# Fitting a Nanobody to an Acidic, Greasy Patch on Acyl Carrier Protein

The target is acyl carrier protein from the bacterium *Pedobacter steynii*, or possibly one domain of it. Acyl carrier proteins are small helical proteins that hold growing fatty acid chains during their synthesis.

Target sequence: MKKLTETDLMVLDSILEACPTEKVERYLAPGASLADDLGLSRHEINLIGFTVEQELQYRGFPALTDEQILSWEKVQDIIDAVVGITAANSK

The binder is a nanobody, a single antibody domain that usually grips its target with three loops, CDR1 to CDR3. Its residues are numbered here straight along the chain, not by an antibody scheme.

Starting nanobody: QVQLQESGGGLVQPGGSLRLSCAASGSISSIRSTGWYRQPPGKQREWVATIFFGGLTLYADSVKGRFAISRDNAKNTVYLQMNDLKPEDTAVYYCNARLRFGSSWGQGTQVTVSS

This is the structural model for those sequences.
């Protein structure tokens, strides 16, 4: 059973901030498909990537890569990318 | 800066109910989401529930169906309605406001579920 972490919550906040659409507000969850469940376009996924990158940058972490952002299919993929960056560069 | 004050904790019998309140003051327009966490005796703090921008709510599996998080924007207060309380719900409950940059924590309110 999944417990939501601080990283999970940050990513969910970022998605809602970038793309506060009816589908996102209704169906947002870590297991949700960006395209199929949330109805997000490539442009909207890129906007989410930019929003997440701003928070990472504020916290002093490296930026996401274009390859990472292009690879995202589910909300969990975004979470995994942020976890990877923050774990590799923490403490 | 955002200040949070929890209230509504207490002693309750198993099966009982409590409603916790988290009143926010200060730069409240900067709050993106507000959540409840709890720290059981001798354990690490764990996530309970969050209410996000726009009203989306998410719950930990251990409380889903028994707890309900809600928000009154006129009072700048987030509530946690806790029903069908069990001894394992005994903990200090903390409210957390997630800001665009950083977060703010309350000081906590004790909930004790005991016969």
């Amino acid at each position: 059973m999944k417990k939501l972490t601080e990283t999970d919550l940050m990513v969910l906040d970022s998605i809602l901030e970038a793309c506060p659409t009816e589908k996102v507000e209704r169906y947002l969850a870590p297991g949700a498909s960006l395209a199929d469940d949330l109805g997000l376009s490539r442009h909207e996924i890129n906007l989410i990537g930019f929003t997440v990158e701003q928070e990472l940058q504020y916290r002093g972490f490296p930026a996401l890569t274009d390859e990472q952002i292009l690879s995202w299919e589910k909300v969990q993929d975004i979470i995994d990318a942020v976890v990877g960056i923050t774990a590799a560069n923490s403490k | 800066q955002v200040q949070l004050q929890e209230s509504g904790g207490g002693l309750v019998q198993p099966g009982g109910s409590l409603r916790l309140s988290c009143a926010a003051s200060g730069s409240i327009s900067s709050i993106r989401s507000t959540g409840w966490y709890r720290q059981p005796p001798g354990k690490q703090r764990e996530w309970v529930a969050t209410i996000f921008f726009g009203g989306l709510t998410l719950y930990a599996d251990s409380v889903k169906g028994r707890f309900a998080i809600s928000r009154d924007n006129a009072k700048n207060t987030v509530y946690l309605q806790m029903n069908d309380l069990k001894p394992e719900d005994t903990a200090v409950y903390y409210c957390n406001a997630r800001l665009r940059f950083g977060s703010s924590w309350g000081q906590g309110t004790q909930v004790t579920v005991s016969s």

The site lies mostly on the target's helices, with some loop residues at the edge. It mixes greasy side chains (Leu9, Met10, Leu12, Leu16) with acids (Glu6, Asp13, Glu17, Glu55), and Tyr58 and Arg59 sit nearby. In the starting model, the binder's Phe52 and Leu56 in CDR2 cover greasy surface, Ser33 in CDR1 hydrogen-bonds to the target's Asp13, and CDR3 brings Arg98, Arg100 and Phe101.

Every structure and every verdict below was computed; nothing was measured in a laboratory. Whether any of these nanobodies really binds is unknown.

Each variant is built on the best design so far and compared with it.

## Lysine in place of Arg32

Arg32 is in CDR1, where it makes only light contact with the target's Asp13 and Glu17. Lysine is also long and positively charged. Predicted affinity is lower, and the best design so far stays as it was. The model offers no placement clear enough to read new contacts from. As the charge is kept, the contacts don't explain the drop.

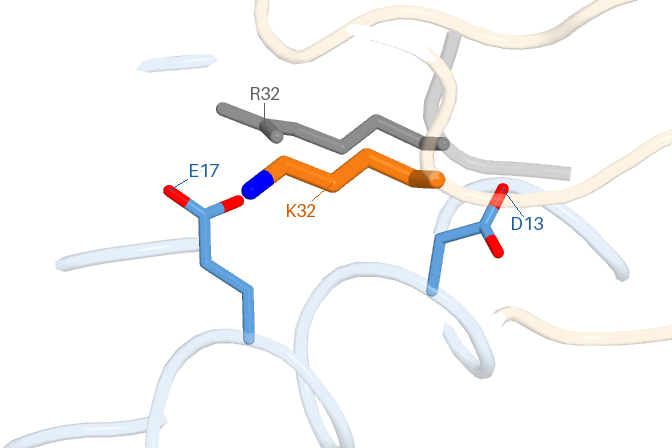
Lysine (orange) in place of the binder's Arg32 (gray), with the target's Asp13 and Glu17 in blue. These views use one predicted model apiece and draw its polar contacts as dashes; some don't hold up in repeat predictions, and the text doesn't count them.

## Asparagine in place of Ser33, histidine in place of Leu56

Ser33, in CDR1, hydrogen-bonds to the target's Asp13. Leu56, in CDR2, rests against the target's Leu28. This variant changes both. The pair is predicted to be harmful, so neither mutation is kept. The model is too unsure to show what the new side chains do. Histidine is more polar than leucine and probably suits a greasy neighbor less well, but the two effects can't be separated.

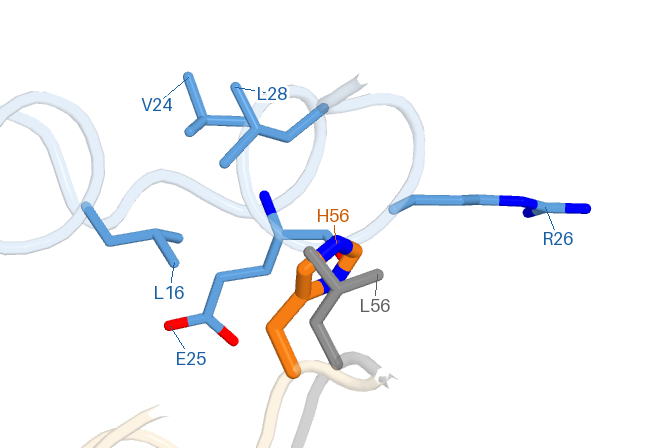
Histidine in place of the binder's Leu56, near the target's Leu16, Val24, Glu25, Arg26 and Leu28.

## Asparagine in place of Phe52

Phe52, in CDR2, lies over the target's Leu9, Leu12, Asp13 and Leu16. Asparagine is smaller and polar. Computed binding goes down, and Phe52 stays. No dependable pose emerges for the variant. The likely reason is that asparagine can't replace the greasy surface that phenylalanine sets against these leucines.

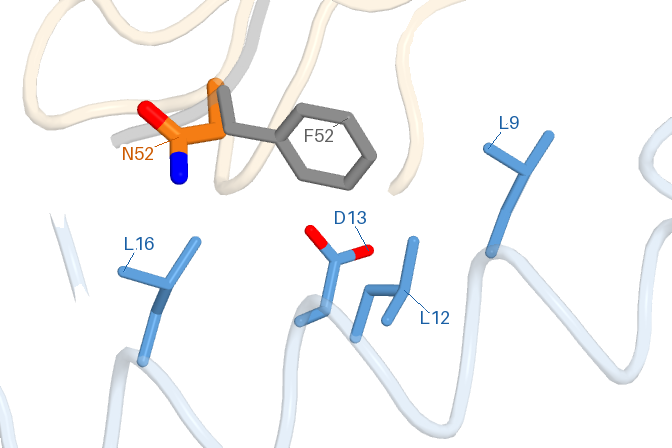
Asparagine in place of the binder's Phe52, laid onto the earlier design's pose, with the target's Leu9, Leu12, Asp13 and Leu16.

## Lysine in place of Ser33, isoleucine in place of Leu56

The same two positions change again. Ser33 still hydrogen-bonds to the target's Asp13, and Leu56 still covers its Leu28. Lysine brings a positive charge toward an acid, while isoleucine is as greasy as leucine but branched differently. The modelled interaction gets weaker, and the variant is set aside. With no reliable view of the new contacts, the loss can't be pinned on either mutation.

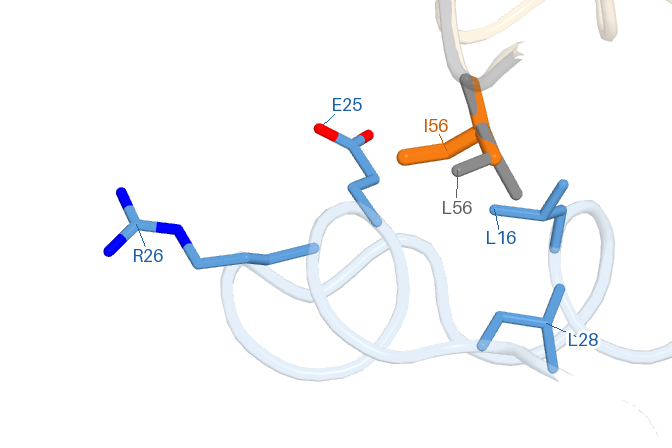
Isoleucine in place of the binder's Leu56, laid onto the earlier design's pose, with the target's Leu16, Glu25, Arg26 and Leu28.

## Leucine in place of Phe101

Phe101, in CDR3, sits against the target's Tyr58. Leucine keeps the greasy character but loses the aromatic ring. This mutation is predicted to be harmful, and the best design so far is unchanged. The model doesn't settle on a pose, so the contacts leave the reason open.

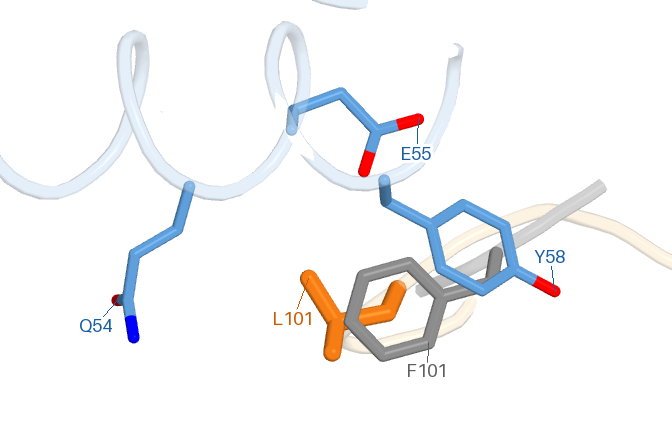
Leucine in place of the binder's Phe101, with the target's Gln54, Glu55 and Tyr58.

## Methionine in place of Arg98

Arg98, in CDR3, forms salt bridges with the target's Glu6 and Asp13 and lies along Leu9 and Met10. It also sits near Arg59, which carries the same charge. Methionine is long and flexible but uncharged. Predicted affinity falls, and Arg98 remains. The new contacts can't be read with any confidence. Giving up the charge pairing with two acids is a plausible cost in this version of the binder.

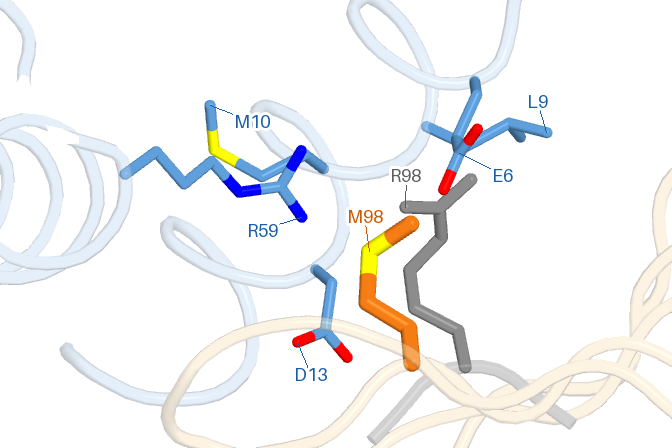
Methionine in place of the binder's Arg98, with the target's Glu6, Leu9, Met10, Asp13 and Arg59.

## Asparagine in place of Arg100

Arg100, in CDR3, lies against the target's Glu17 and forms a salt bridge with it. Asparagine is shorter and neutral. Computed binding is lower, so Arg100 is retained. The variant's pose is too uncertain to interpret, but asparagine can't form a salt bridge, and losing that attraction probably hurts.

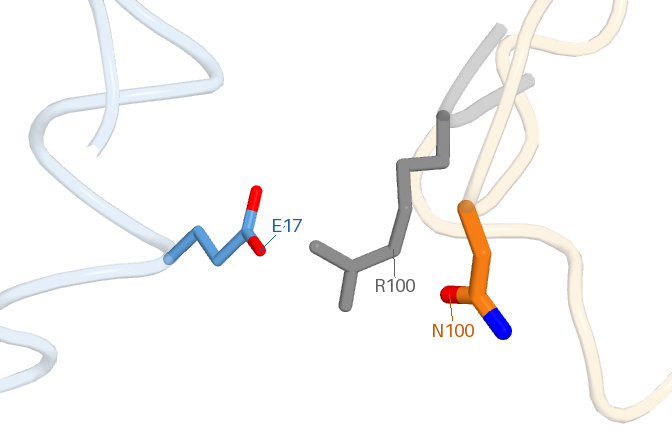
Asparagine in place of the binder's Arg100, with the target's Glu17.

## Glycine in place of Phe101

Phe101 still sits against the target's Tyr58. Glycine removes the side chain altogether. The modelled interaction gets stronger, and this variant becomes the best design so far. The backbone of Gly101 now hydrogen-bonds to the target's Glu55. Nearby, the binder's Arg100 reaches Tyr58 and its Trp47 reaches Met1, while Leu58 lets go of Leu4. Taking away a bulky side chain may allow the loop to sit closer.

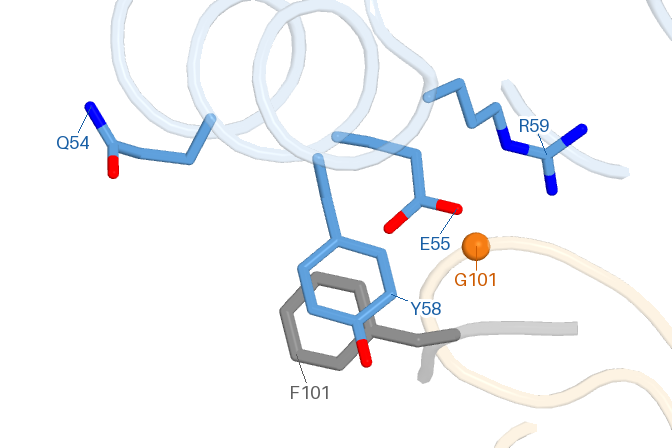
Glycine in place of the binder's Phe101, with the target's Gln54, Glu55, Tyr58 and Arg59.

## Methionine in place of Arg98, now beside Gly101

This mutation has appeared before, but position 101 is now glycine. Arg98 forms salt bridges with the target's Glu6 and Asp13 and covers Leu9. This time predicted affinity is higher, and Met98 is carried forward. Methionine lies against Glu6, Leu9, Met10 and Asp13. Elsewhere in the binder, Trp47 gains Leu9, the backbone of Gly102 hydrogen-bonds to Arg59, and Ser103 hydrogen-bonds to Glu6. A flexible, greasy side chain plausibly suits Leu9 and Met10, and on this background that seems to outweigh the lost charge.

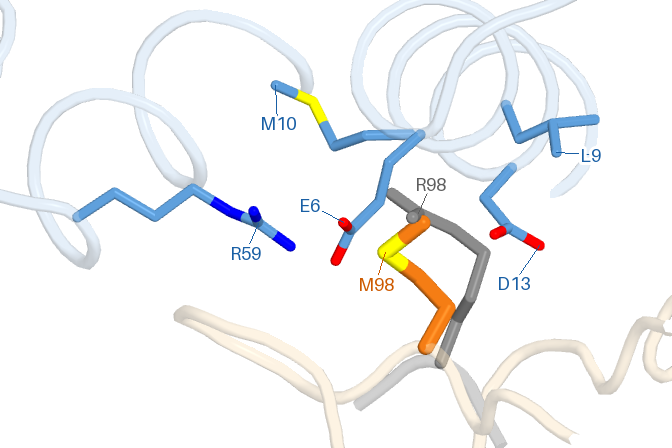
Methionine in place of the binder's Arg98, with the target's Glu6, Leu9, Met10, Asp13 and Arg59.

## Glutamine in place of Arg32, tyrosine in place of Gly101

In the current model, Arg32 is well engaged: it lies against the target's Asp13, hydrogen-bonds to Ser14 and forms salt bridges with Glu17 and Glu55, though Arg59 brings a like charge close. Gly101 offers its backbone hydrogen bond to Glu55. Both residues change here. The combination is predicted to be strongly harmful and goes no further. No trustworthy pose remains. Glutamine loses the positive charge and tyrosine adds bulk; either could be to blame.

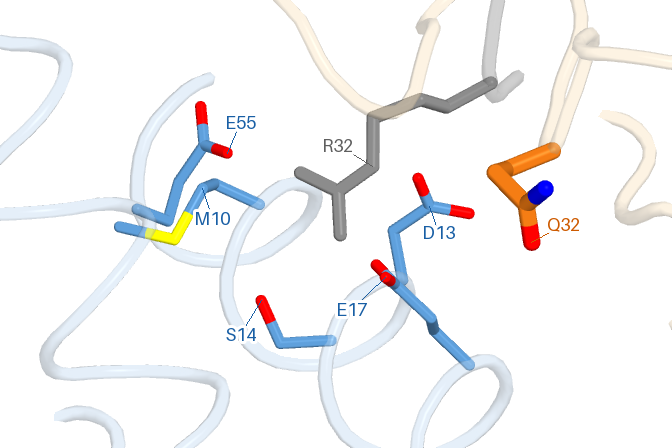
Glutamine in place of the binder's Arg32, with the target's Met10, Asp13, Ser14, Glu17 and Glu55.

## Lysine in place of Gly101

Gly101 hydrogen-bonds through its backbone to the target's Glu55. Lysine adds a long, positively charged side chain beside that acid. Computed binding drops sharply, and glycine stays. The model gives no clear picture of lysine's contacts. Its charge should suit Glu55, so the added size is the likelier problem.

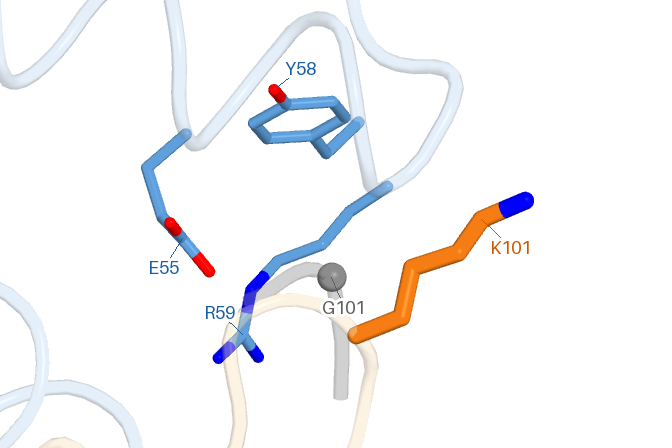
Lysine in place of the binder's Gly101, with the target's Glu55, Tyr58 and Arg59.

## Phenylalanine in place of Ser103

Ser103, near the end of CDR3, hydrogen-bonds to the target's Glu6. Phenylalanine is large and greasy. The predicted interaction weakens, and Ser103 is kept. Here the pose can be read: Phe103 lies against Glu6 and Arg59, Arg32 pairs with Asp13, and Tyr37 meets Glu6. In exchange, Ser33 loses its hydrogen bond to Asp13, Leu56 leaves Leu28, and Met98 leaves Glu6. A greasy ring is probably a poor match for two charged neighbors.

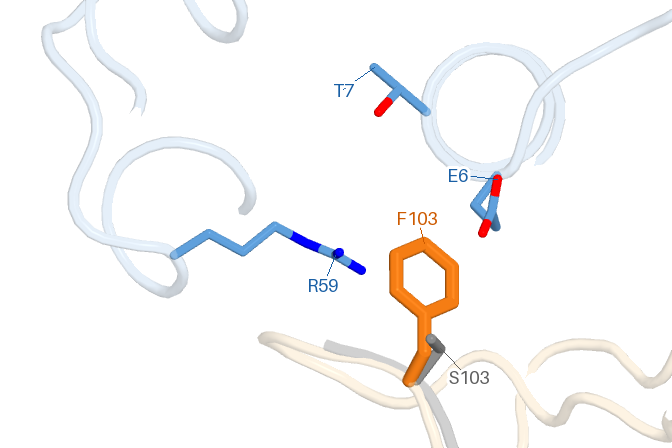
Phenylalanine in place of the binder's Ser103, with the target's Glu6, Thr7 and Arg59.

## Valine in place of Ile28, lysine in place of Arg32

Ile28, in CDR1, has no steady contact with the target. Arg32 touches Asp13, hydrogen-bonds to Ser14 and forms salt bridges with Glu17 and Glu55, with Arg59 close by. Valine is a slightly smaller greasy residue, and lysine at 32 was tried earlier on the starting design. Predicted affinity goes up, and both mutations join the best design so far. Val28 still has no steady contact. Lys32 keeps Asp13 and both salt bridges but not the hydrogen bond to Ser14. Lysine evidently preserves the charge pairing, yet the gain can't be assigned to either mutation.

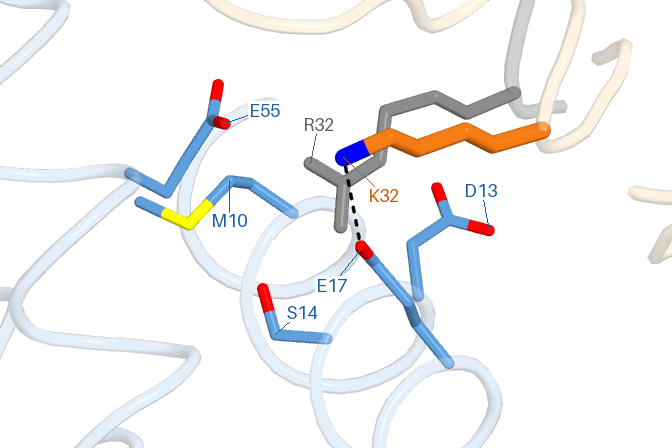
Lysine in place of the binder's Arg32, with the target's Met10, Asp13, Ser14, Glu17 and Glu55.

## Arginine in place of Ser33, tryptophan in place of Phe52

Ser33 hydrogen-bonds to the target's Asp13, and Phe52 now covers Leu12, Asp13 and Leu16. Both replacements are larger. Together they are predicted to be very harmful, and the best design so far holds. On paper the new side chains look busy: Arg33 forms a salt bridge with Asp13 and touches Leu9, while Trp52 covers Leu9, Leu12 and Leu16 and hydrogen-bonds to Asp13. But Lys32 loses Asp13 and its salt bridge with Glu55, and Thr50 loses Leu9. The added bulk may push neighbors out of place.

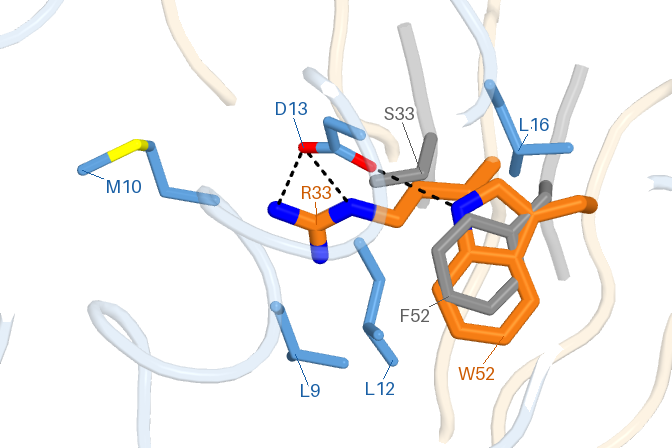
Arginine and tryptophan in place of the binder's Ser33 and Phe52, with the target's Leu9, Met10, Leu12, Asp13 and Leu16.

## Tryptophan in place of Leu56

Leu56 covers the target's Leu28. Tryptophan is much larger and aromatic. Computed binding goes down, and Leu56 stays. Trp56 lies against Glu25 instead of Leu28, and the backbone hydrogen bond from the binder's Leu99 to Arg59 disappears. Tryptophan is probably too large to take leucine's place against Leu28.

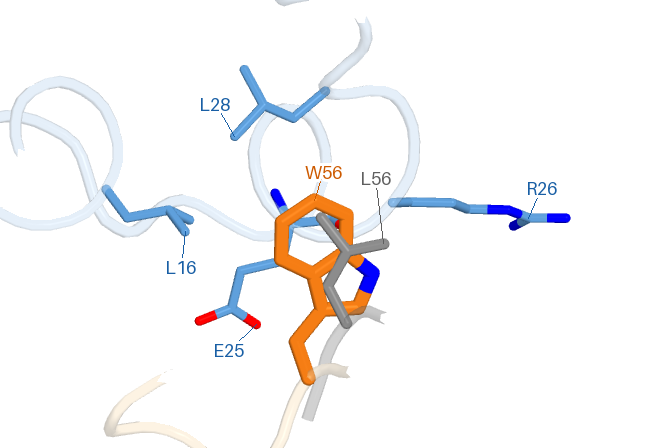
Tryptophan in place of the binder's Leu56, with the target's Leu16, Glu25, Arg26 and Leu28.

## Threonine in place of Phe52

Phe52 covers the target's Leu12, Asp13 and Leu16. Threonine is small and partly polar. The modelled interaction becomes much weaker, and phenylalanine is retained. The pose is too doubtful to describe, but threonine has far less greasy surface to offer, which is the likely cost.

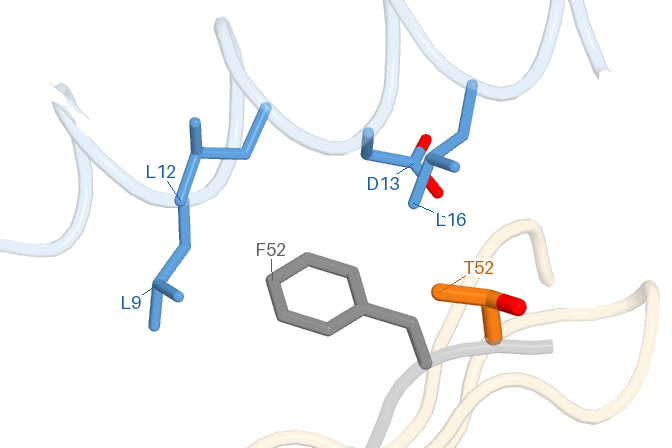
Threonine in place of the binder's Phe52, with the target's Leu9, Leu12, Asp13 and Leu16.

## Asparagine in place of Gly101

Gly101 makes its backbone hydrogen bond to the target's Glu55. Asparagine adds a modest polar side chain. Predicted affinity is far lower, and Gly101 remains. The model can't place the variant convincingly. Even a medium-sized side chain may be too much here.

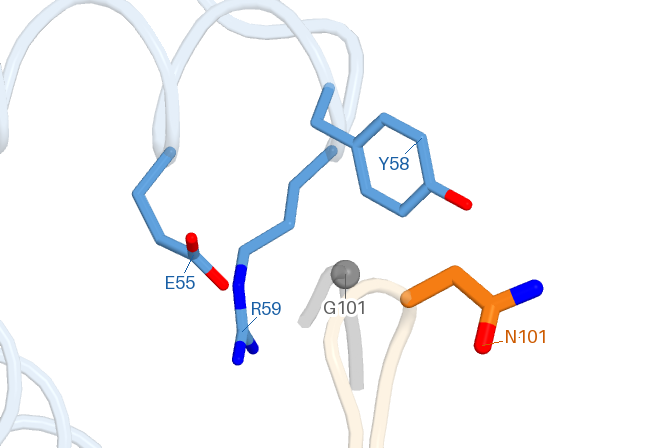
Asparagine in place of the binder's Gly101, with the target's Glu55, Tyr58 and Arg59.

## Serine in place of Phe52, alanine in place of Gly101

Phe52 covers the target's Leu12, Asp13 and Leu16, and the backbone of Gly101 hydrogen-bonds to Glu55. Serine is small and polar; alanine adds only a methyl group to glycine. The pair is predicted to be severely harmful and is not kept. No firm pose supports a detailed reading. Losing phenylalanine's greasy surface could account for much of it, but alanine's share is unknown.

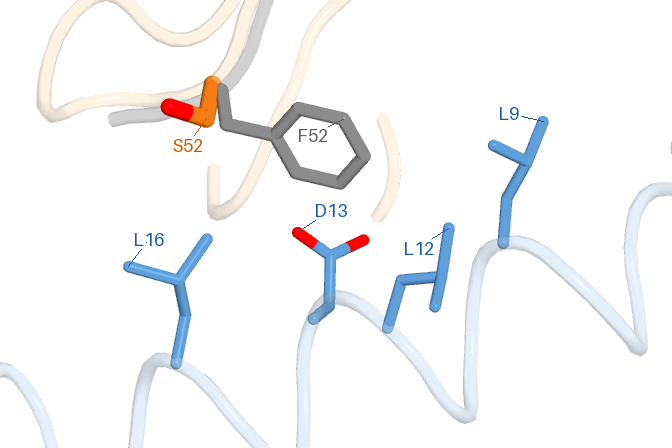
Serine in place of the binder's Phe52, laid onto the earlier design's pose, with the target's Leu9, Leu12, Asp13 and Leu16.

## The final design

The best design overall carries Val28, Lys32, Met98 and Gly101. Its predicted affinity is far higher than the starting nanobody's, though confidence in the modelled interface is only moderate.

Final nanobody: QVQLQESGGGLVQPGGSLRLSCAASGSVSSIKSTGWYRQPPGKQREWVATIFFGGLTLYADSVKGRFAISRDNAKNTVYLQMNDLKPEDTAVYYCNAMLRGGSSWGQGTQVTVSS

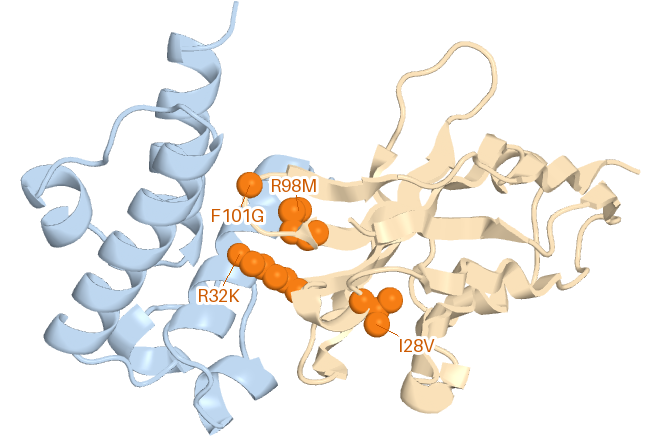
The whole final complex, with the target in pale blue, the binder in pale orange and the changed side chains as orange spheres.

## What this target wants from a binder

The predictions favor a greasy center. Phenylalanine at binder position 52 covers the target's Leu12, Asp13 and Leu16, and small or polar replacements do badly. Tryptophan also fails there, though only alongside a change at Ser33. Leucine at 56 suits the target's Leu28; tryptophan alone is worse, while histidine and isoleucine were tried only with other mutations.

Around that center, the predictions favor positive charge facing the acids. Arg100 pairs with the target's Glu17, and neutral asparagine is a poor substitute. At position 32, lysine or arginine can pair with Glu17 and Glu55. Lysine does worse in the starting design but better later, together with Val28, so its value seems to depend on its surroundings.

CDR3 favors restraint. Glycine at 101 does best, with its backbone meeting Glu55; every side chain tried there fares worse, although tyrosine and alanine came with other changes. Serine at 103 suits Glu6 better than phenylalanine does. Ser33 keeps its hydrogen bond to Asp13, but its replacements were never tested alone, so that preference is tentative.

Position 98 holds the broadest lesson. Methionine is worse beside Phe101 and better beside Gly101, so a mutation that fails in one design can merit another try after its neighbors change. What to avoid, by these predictions, is bulk at 101, lost greasy surface at 52, and lost charge at 100. New contacts also shouldn't be taken as proof of improvement: the arginine and tryptophan pair made plenty, and was still predicted to bind far less well.